# Fitting an antibody to a RidA family protein

An aspartate on a short helix marks this site on a bacterial RidA family protein, with acidic and hydrophobic loop residues nearby. The binder is an antibody Fv. All structures and outcomes here are computed rather than measured, and real binding may differ.

Target: MTTRHMPDLGTLDYIPAAAMADLGFSSVVISDGLVFVSGVAPIQGPEFAIVGAGDLGSQCEYVLKVLAGSLESVGSSAREILDITVYLTGTTEIGSKYTEIAPQLAAFVGEDRPTATAVGVTSLFLPEQQIEIRAVAKVSQ

Starting design: VH: DVQLQESGPSLVKPSQTLSLTCSVTGDTINVIPWSWIRKFPGNRLEYMGYVFPDGRTRYNPSLKSRISITRDTSKNQYYLDLNSVTTEDTATYYCANRYIVYWGQGTLVTVSA VL: DIVLTQSPATLSVTPGNSVSLSCRASQSVNRYLHWYQQKSHESPRLLIKAASILVSGIPSRFSGSGSGTDFTLSINSVETEDFGMYFCQQYYTTSLTFGGGTKLEIK

A model of the two together, with the target as the first chain:
Amino acid sequence: MTTRHMPDLGTLDYIPAAAMADLGFSSVVISDGLVFVSGVAPIQGPEFAIVGAGDLGSQCEYVLKVLAGSLESVGSSAREILDITVYLTGTTEIGSKYTEIAPQLAAFVGEDRPTATAVGVTSLFLPEQQIEIRAVAKVSQ
Amino acid sequence: DVQLQESGPSLVKPSQTLSLTCSVTGDTINVIPWSWIRKFPGNRLEYMGYVFPDGRTRYNPSLKSRISITRDTSKNQYYLDLNSVTTEDTATYYCANRYIVYWGQGTLVTVSA
Amino acid sequence: DIVLTQSPATLSVTPGNSVSLSCRASQSVNRYLHWYQQKSHESPRLLIKAASILVSGIPSRFSGSGSGTDFTLSINSVETEDFGMYFCQQYYTTSLTFGGGTKLEIK
């Protein structure tokens, strides 16, 4: 059975449900005990406002909060993440960007470390956006 | 700062086409859709429709046969054409972003013989 | 389409008193509800987004509450510049809809 979810993220004020529908995606899809979370961007509200412009750490912090909230809303958590993909803007030197946010990621996933990919890209959804994180998790037992 | 400015005629004759331009500064029309809204005498608001950056549109069904929204991404402008107007189309017309955070100044269009 | 019903249609208040305006949705809109103010001869102004988040630059006497189907805009100690029309608008579905409005007027 497959279900689709647009979590209530409260004061985080993430991308609204109508906007995800306009853009052709769901925030969370669950199928056969697996939780697929769409790439989470540091984009806030119906304004599509960048969070933490010029500050990768602040963007990552917001993205991880949204990811946590999305997982928790469907009975999962960061501990249940199986695979994570980190997209960083820049085609050179993304190792230094990853090293900058690696402590945040490590704290977020804890000791049950998922499989991971980090990759550089030329651009993301907004011009000032430096990071996007996608995850696949399982539902908590 | 995001600013939206409507421009076009303030008086249109019945059966003619109402044509308006929205000029957007401080944001791009290349990311999310942008929309037209009108307010009738008596304070009723109507969401008329919107245009995606790639030119796809969605229209209020009540206007579908008469409305056309287009855009020119190189000028950061989008446009409203409303065909075959009647006096019932007299309203203040606003441009707005898709999710209606930013409103234009509004332009009153009177349809009168 | 989701119908938004605002009540009352008109609310008369003496400046200094507090008021609450109601918006009721025909089905859940989660938290995706805007409140706008529109004064005579002006464009609408966004006051509250996501049911309860006060927009930067809006006076703290305005607040919003509710989720799902029942929403309230509260104005603590109404000031003379607050008189005008108030609209709710949902952005949960792609067919965005407005409430019919509440006119706030001097008693």

H: and L: mark the binder's heavy and light chains, and unprefixed residues belong to the target. Numbering is sequential along each chain. Each variant is made from, and compared with, the current lead, initially the starting design.

## The Asp8 loop, Phe48 and Asp22

If the current lead acquires L:N30S/L:R31H, which way would binding move? Probably nowhere: the prediction is flat, and the lead stays. L:Ser30 lets go of Asp8, while L:His31 still touches it but lacks the arginine's salt bridge and contact with Gly10. That salt bridge appears dispensable.

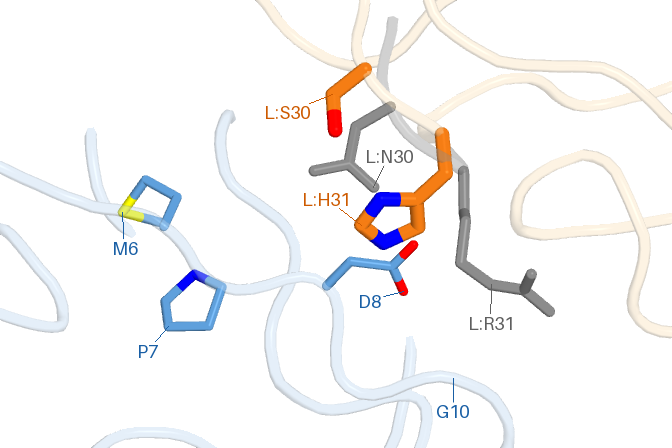
L:N30S/L:R31H near Asp8 and Gly10, with old side chains gray, new ones orange and target residues blue. These views use one predicted model apiece and draw its polar contacts as dashes; a bond that most other predictions lack is treated as absent in the text.

Does H:I32L/H:D54S reduce binding? No, predicted binding increases, and this variant becomes the lead. H:Leu32 rests against Phe48 as isoleucine does, and neither residue at H:54 holds a lasting target contact. The contacts do not explain the gain.

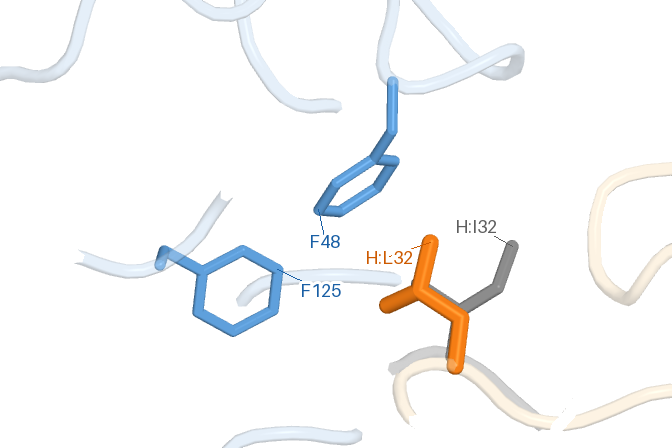
H:I32L beside Phe48 and Phe125.

Up, down or flat: how does H:R98G/L:V55M affect binding? Up, by prediction, and both replacements carry forward. H:Gly98 gives up a salt bridge to Asp22, and L:Met55 only grazes Glu47. Nearby, H:Ile29 and H:Val31 meet Phe48 as H:Tyr99 leaves it, and H:Leu32 reaches Glu47. Removing the bulky arginine may let the heavy loops settle, though neither replacement is tested alone.

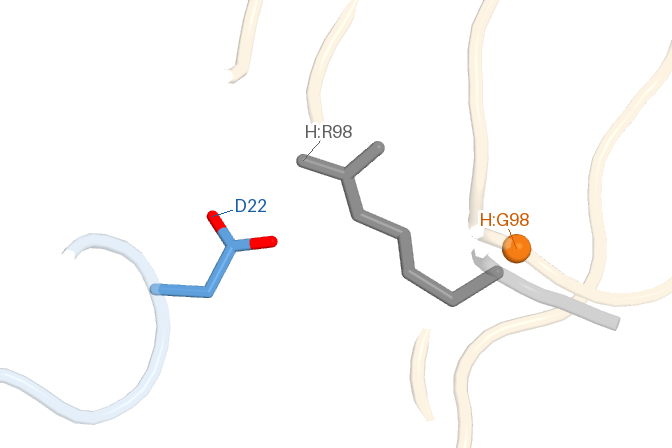
H:R98G with Asp22.

## Around the helix

Is binding enhanced by H:Y99L/L:T93D? No, it is predicted to fall sharply, so the lead stays. H:Tyr99 lies against Ala18, Ala19 and Pro46 and hydrogen-bonds to Asp22. Leucine touches Pro16 and Pro46 but abandons the helix. Since L:93 only brushes Ala18 either way, the missing ring and hydroxyl are the likelier cause.

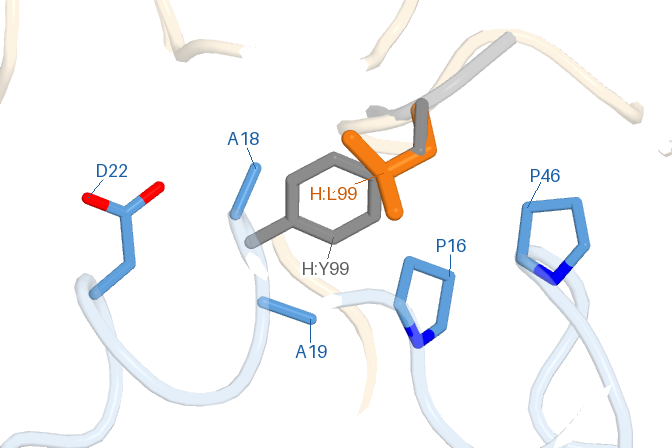
H:Y99L among Pro16, Ala18, Ala19, Asp22 and Pro46.

Suppose the lead acquires L:Y92L/L:T93V: where would binding go? Downward, the prediction says, and the pair is dropped. L:Leu92 keeps the backbone hydrogen bond to Ala18 but loses the tyrosine's contact with Ala17, and L:Asn30 slips off Asp8. L:Val93, like threonine, hardly meets Ala18. A broad ring may cover the small Ala17 better than leucine can.

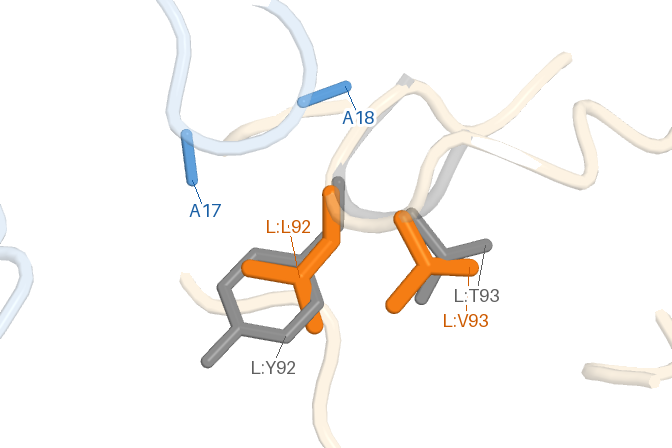
L:Y92L/L:T93V beside Ala17 and Ala18.

Does H:Y99D/L:Y32I reduce binding? Yes, predicted binding drops greatly, and the lead stands. The variant cannot be placed reliably, so its contacts are unknown. Plausibly, aspartate at H:99 repels Asp22 where tyrosine donates a hydrogen bond, while L:Ile32 lacks the ring that covers Pro16 and Ala17.

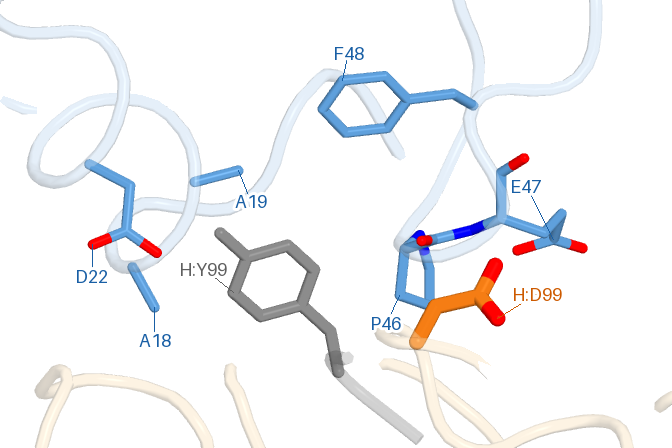
H:Y99D laid onto the earlier design's pose, near Ala18, Ala19, Asp22 and Pro46.

Does H:R58H/L:N30H send binding up, send it down or leave it flat? Down, as modelled, and neither is kept. H:His58 loses the arginine's salt bridge to Asp22. L:His30 preserves the hydrogen bond to the Met6 backbone but leaves Asp8. A shorter, mostly neutral histidine may be a poor partner for Asp22, though either replacement could be responsible.

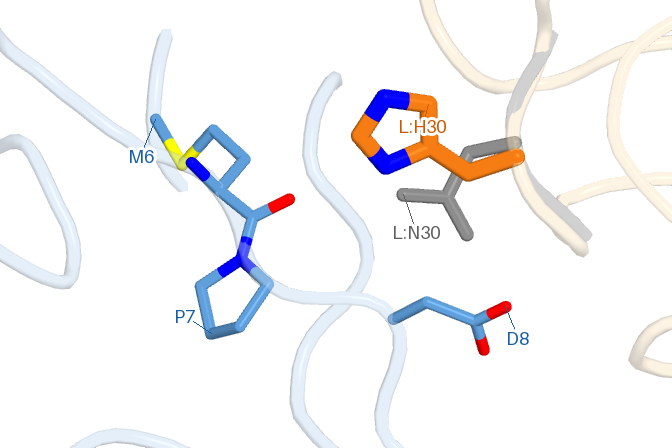
L:N30H beside Met6, Pro7 and Asp8.

Is binding enhanced by L:Y92G/L:T94D? No, it is expected to be greatly diminished, and the variant is set aside. L:Gly92 loses the Ala17 contact and the backbone bond to Ala18. Where L:Thr94 touches Ala18, aspartate brings negative charge close to Asp22. A looser loop and charge repulsion may both contribute.

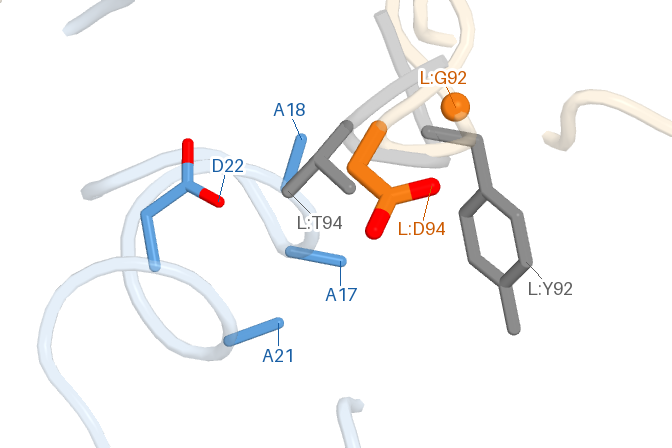
L:Y92G/L:T94D with Ala17, Ala18, Ala21 and Asp22.

## The prolines and the Phe48 patch

Were the lead to acquire H:V101K/L:M55Y, which way would binding move? Steeply downward in the prediction, so the lead stays. H:Val101 fits against Pro46 and Glu47. Lysine keeps only Glu47, forming no salt bridge, and L:Tyr91 also loses Pro46. L:Tyr55 skims Glu47 as methionine does. Disturbed packing around the proline is a likely cause, though the bulk of L:Tyr55 could matter too.

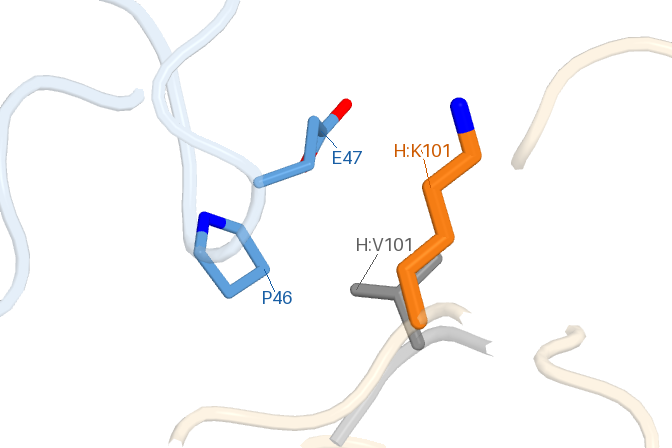
H:V101K beside Pro46 and Glu47.

Does H:I29S/H:V31I reduce binding? No, predicted binding holds, and the lead is unchanged. H:Ser29 leaves Phe48, and H:Tyr99 leaves Pro46, but H:Ile31 covers Phe48 and Phe125 just as valine does. That remaining hydrophobic cover seems sufficient.

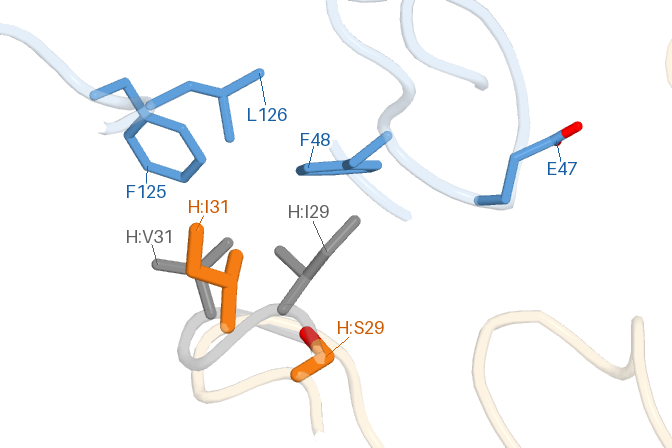
H:I29S/H:V31I near Phe48 and Phe125.

Up, down or flat: what does L:Y32F do to binding? Up, as computed, and this variant becomes the lead. The ring keeps Pro16 and Ala17 and adds Met6. L:Arg31 gains a hydrogen bond to the Gly10 backbone, although H:Tyr99 loses Pro46. Only a hydroxyl is removed, which suggests that this nonpolar patch prefers a plain ring.

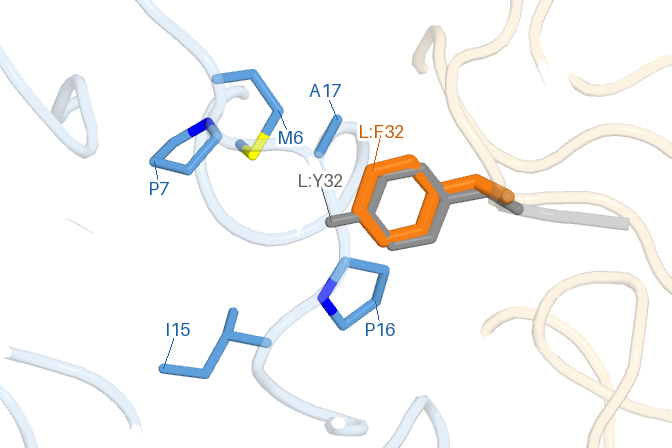
L:Y32F among Met6, Pro16 and Ala17.

Is binding enhanced by H:L32I? No, the prediction is essentially unaltered, and leucine stays. Restoring isoleucine keeps Phe48 but gives up Glu47, and L:His34 loses Pro46. Either isomer seems to serve, so the earlier gain from H:I32L/H:D54S cannot simply be credited to leucine.

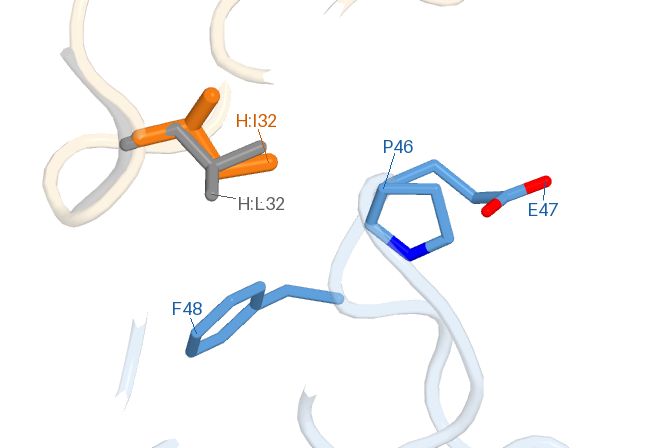
H:L32I with Pro46, Glu47 and Phe48.

## Around Asp13 and Asp22

If the lead takes on L:K49H/L:Y92R, where would binding go? Far downward, by prediction, and the pair is dropped. The framework residue L:Lys49 forms salt bridges with Asp13 and Glu47, whereas histidine only hydrogen-bonds to Asp13. Light-chain contacts with Met6, Gly10 and Pro46 also fall away. L:Arg92 retains the tyrosine's contacts, so the lost charge at L:49 is the stronger suspect.

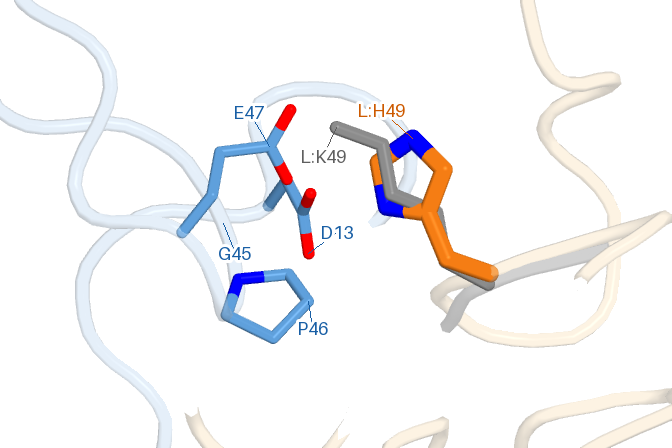
L:K49H with Asp13, Pro46 and Glu47.

Does H:R56Y/H:Y99Q reduce binding? Yes, the predicted loss is large, and the lead stands. H:Tyr56 lacks the arginine's hydrogen bond to the Asp22 backbone. H:Gln99 touches Pro46 in place of Ala18, Ala19 and Asp22. Polarity alone seems a poor substitute for tyrosine, though the two effects cannot be separated.

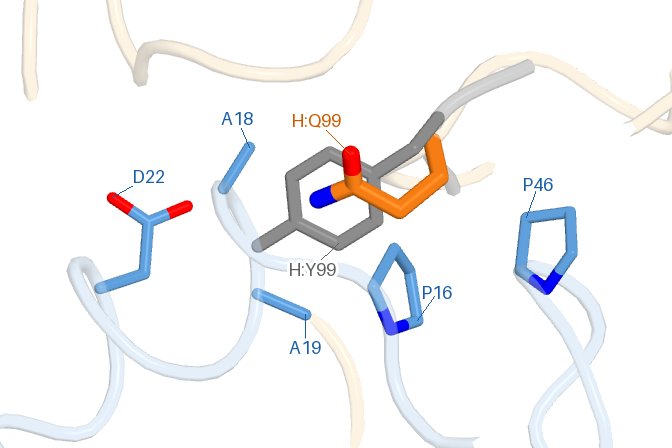
H:Y99Q among Ala18, Ala19, Asp22 and Pro46.

Up, down or flat: how does binding respond to L:R31F/L:I53V? Sharply down, as modelled, so neither is kept. L:Phe31 stays on Asp8 but loses Gly10, including the backbone hydrogen bond. The shorter L:Val53 keeps Thr11 but misses Asp13. Given that histidine is tolerated at L:31 in an earlier lead, this acidic loop may want a polar neighbor, or the lost reach at L:53 may matter.

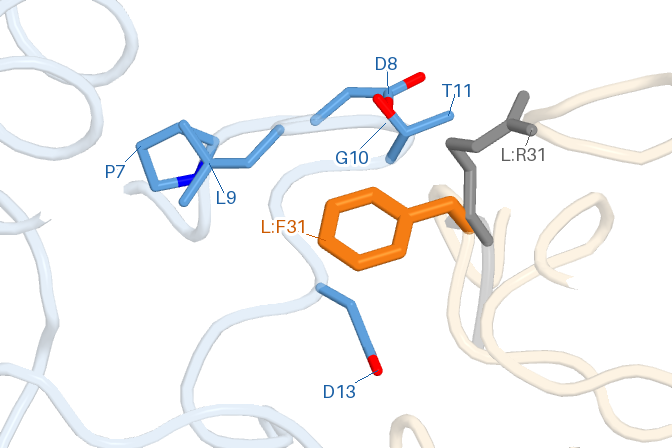
L:R31F beside Asp8, Gly10, Thr11 and Asp13.

Is binding enhanced by H:R58Q/L:Y91F? No, it is expected to stay about level, and the lead remains. L:Phe91 keeps Pro16, Pro46 and the backbone bond to Ala18, so the hydroxyl looks unnecessary. H:Gln58 surrenders the salt bridge to Asp22, but H:Arg56 forms one. This compensation, not seen with H:R58H, may explain the tolerance.

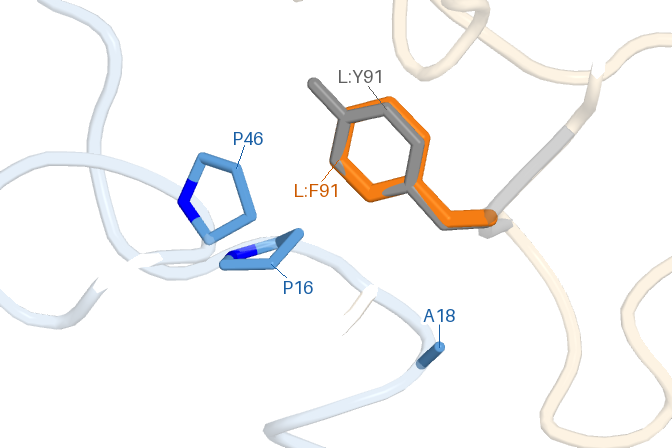
L:Y91F with Pro16, Ala18 and Pro46.

Suppose the lead acquires H:I29N/L:I53R: which way would binding move? Probably nowhere: the prediction is flat, and the pair is not adopted. H:Asn29 trades packing against Phe48 for hydrogen bonds to the backbone of Glu47 and Phe48. L:Arg53 leaves Thr11, reaches Gln44 and forms a salt bridge with Asp13, while L:Lys49 loses its own bridge there. The exchanges appear to cancel.

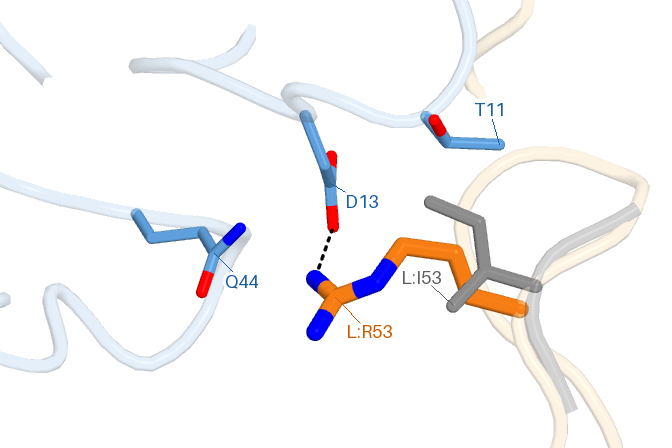
L:I53R near Thr11, Asp13 and Gln44.

## The whole interface

The best design carries H:I32L/H:D54S/H:R98G and L:Y32F/L:V55M, and is predicted to bind far better than the start.

Final design: VH: DVQLQESGPSLVKPSQTLSLTCSVTGDTINVLPWSWIRKFPGNRLEYMGYVFPSGRTRYNPSLKSRISITRDTSKNQYYLDLNSVTTEDTATYYCANGYIVYWGQGTLVTVSA VL: DIVLTQSPATLSVTPGNSVSLSCRASQSVNRFLHWYQQKSHESPRLLIKAASILMSGIPSRFSGSGSGTDFTLSINSVETEDFGMYFCQQYYTTSLTFGGGTKLEIK

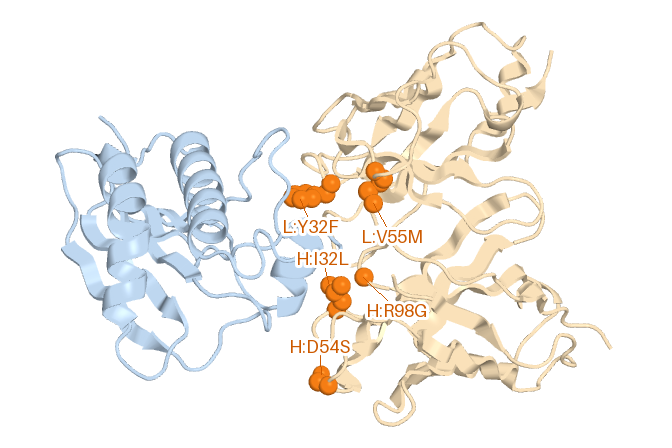
The final complex, with the target pale blue, the binder pale orange and side chains that differ from the start as orange spheres.

At the helix, the predictions favor tyrosine at H:99, covering Ala18 and Ala19 and bonding to Asp22. Every variant that replaces it fares far worse, although each also carries a second replacement. H:Tyr50 bonds to Asp22 too, and an arginine at H:56 or H:58 supplies the opposite charge. Glycine at H:98 is compatible with this arrangement.

On the nonpolar surfaces, they favor phenylalanine at L:32, an aromatic ring at L:91 between Pro16 and Pro46, and a residue at L:92 that reaches Ala17 while keeping the backbone bond to Ala18. Compact hydrophobic side chains suit H:31 and H:32 against Phe48, and H:101 against Pro46, whereas H:29 is permissive.

Along the acidic loops, they favor lysine at L:49 between Asp13 and Glu47, a polar or basic residue at L:31, and enough length at L:53 to reach Asp13. They argue against negative charge near Asp22, glycine at L:92 and lysine at H:101 beside Pro46.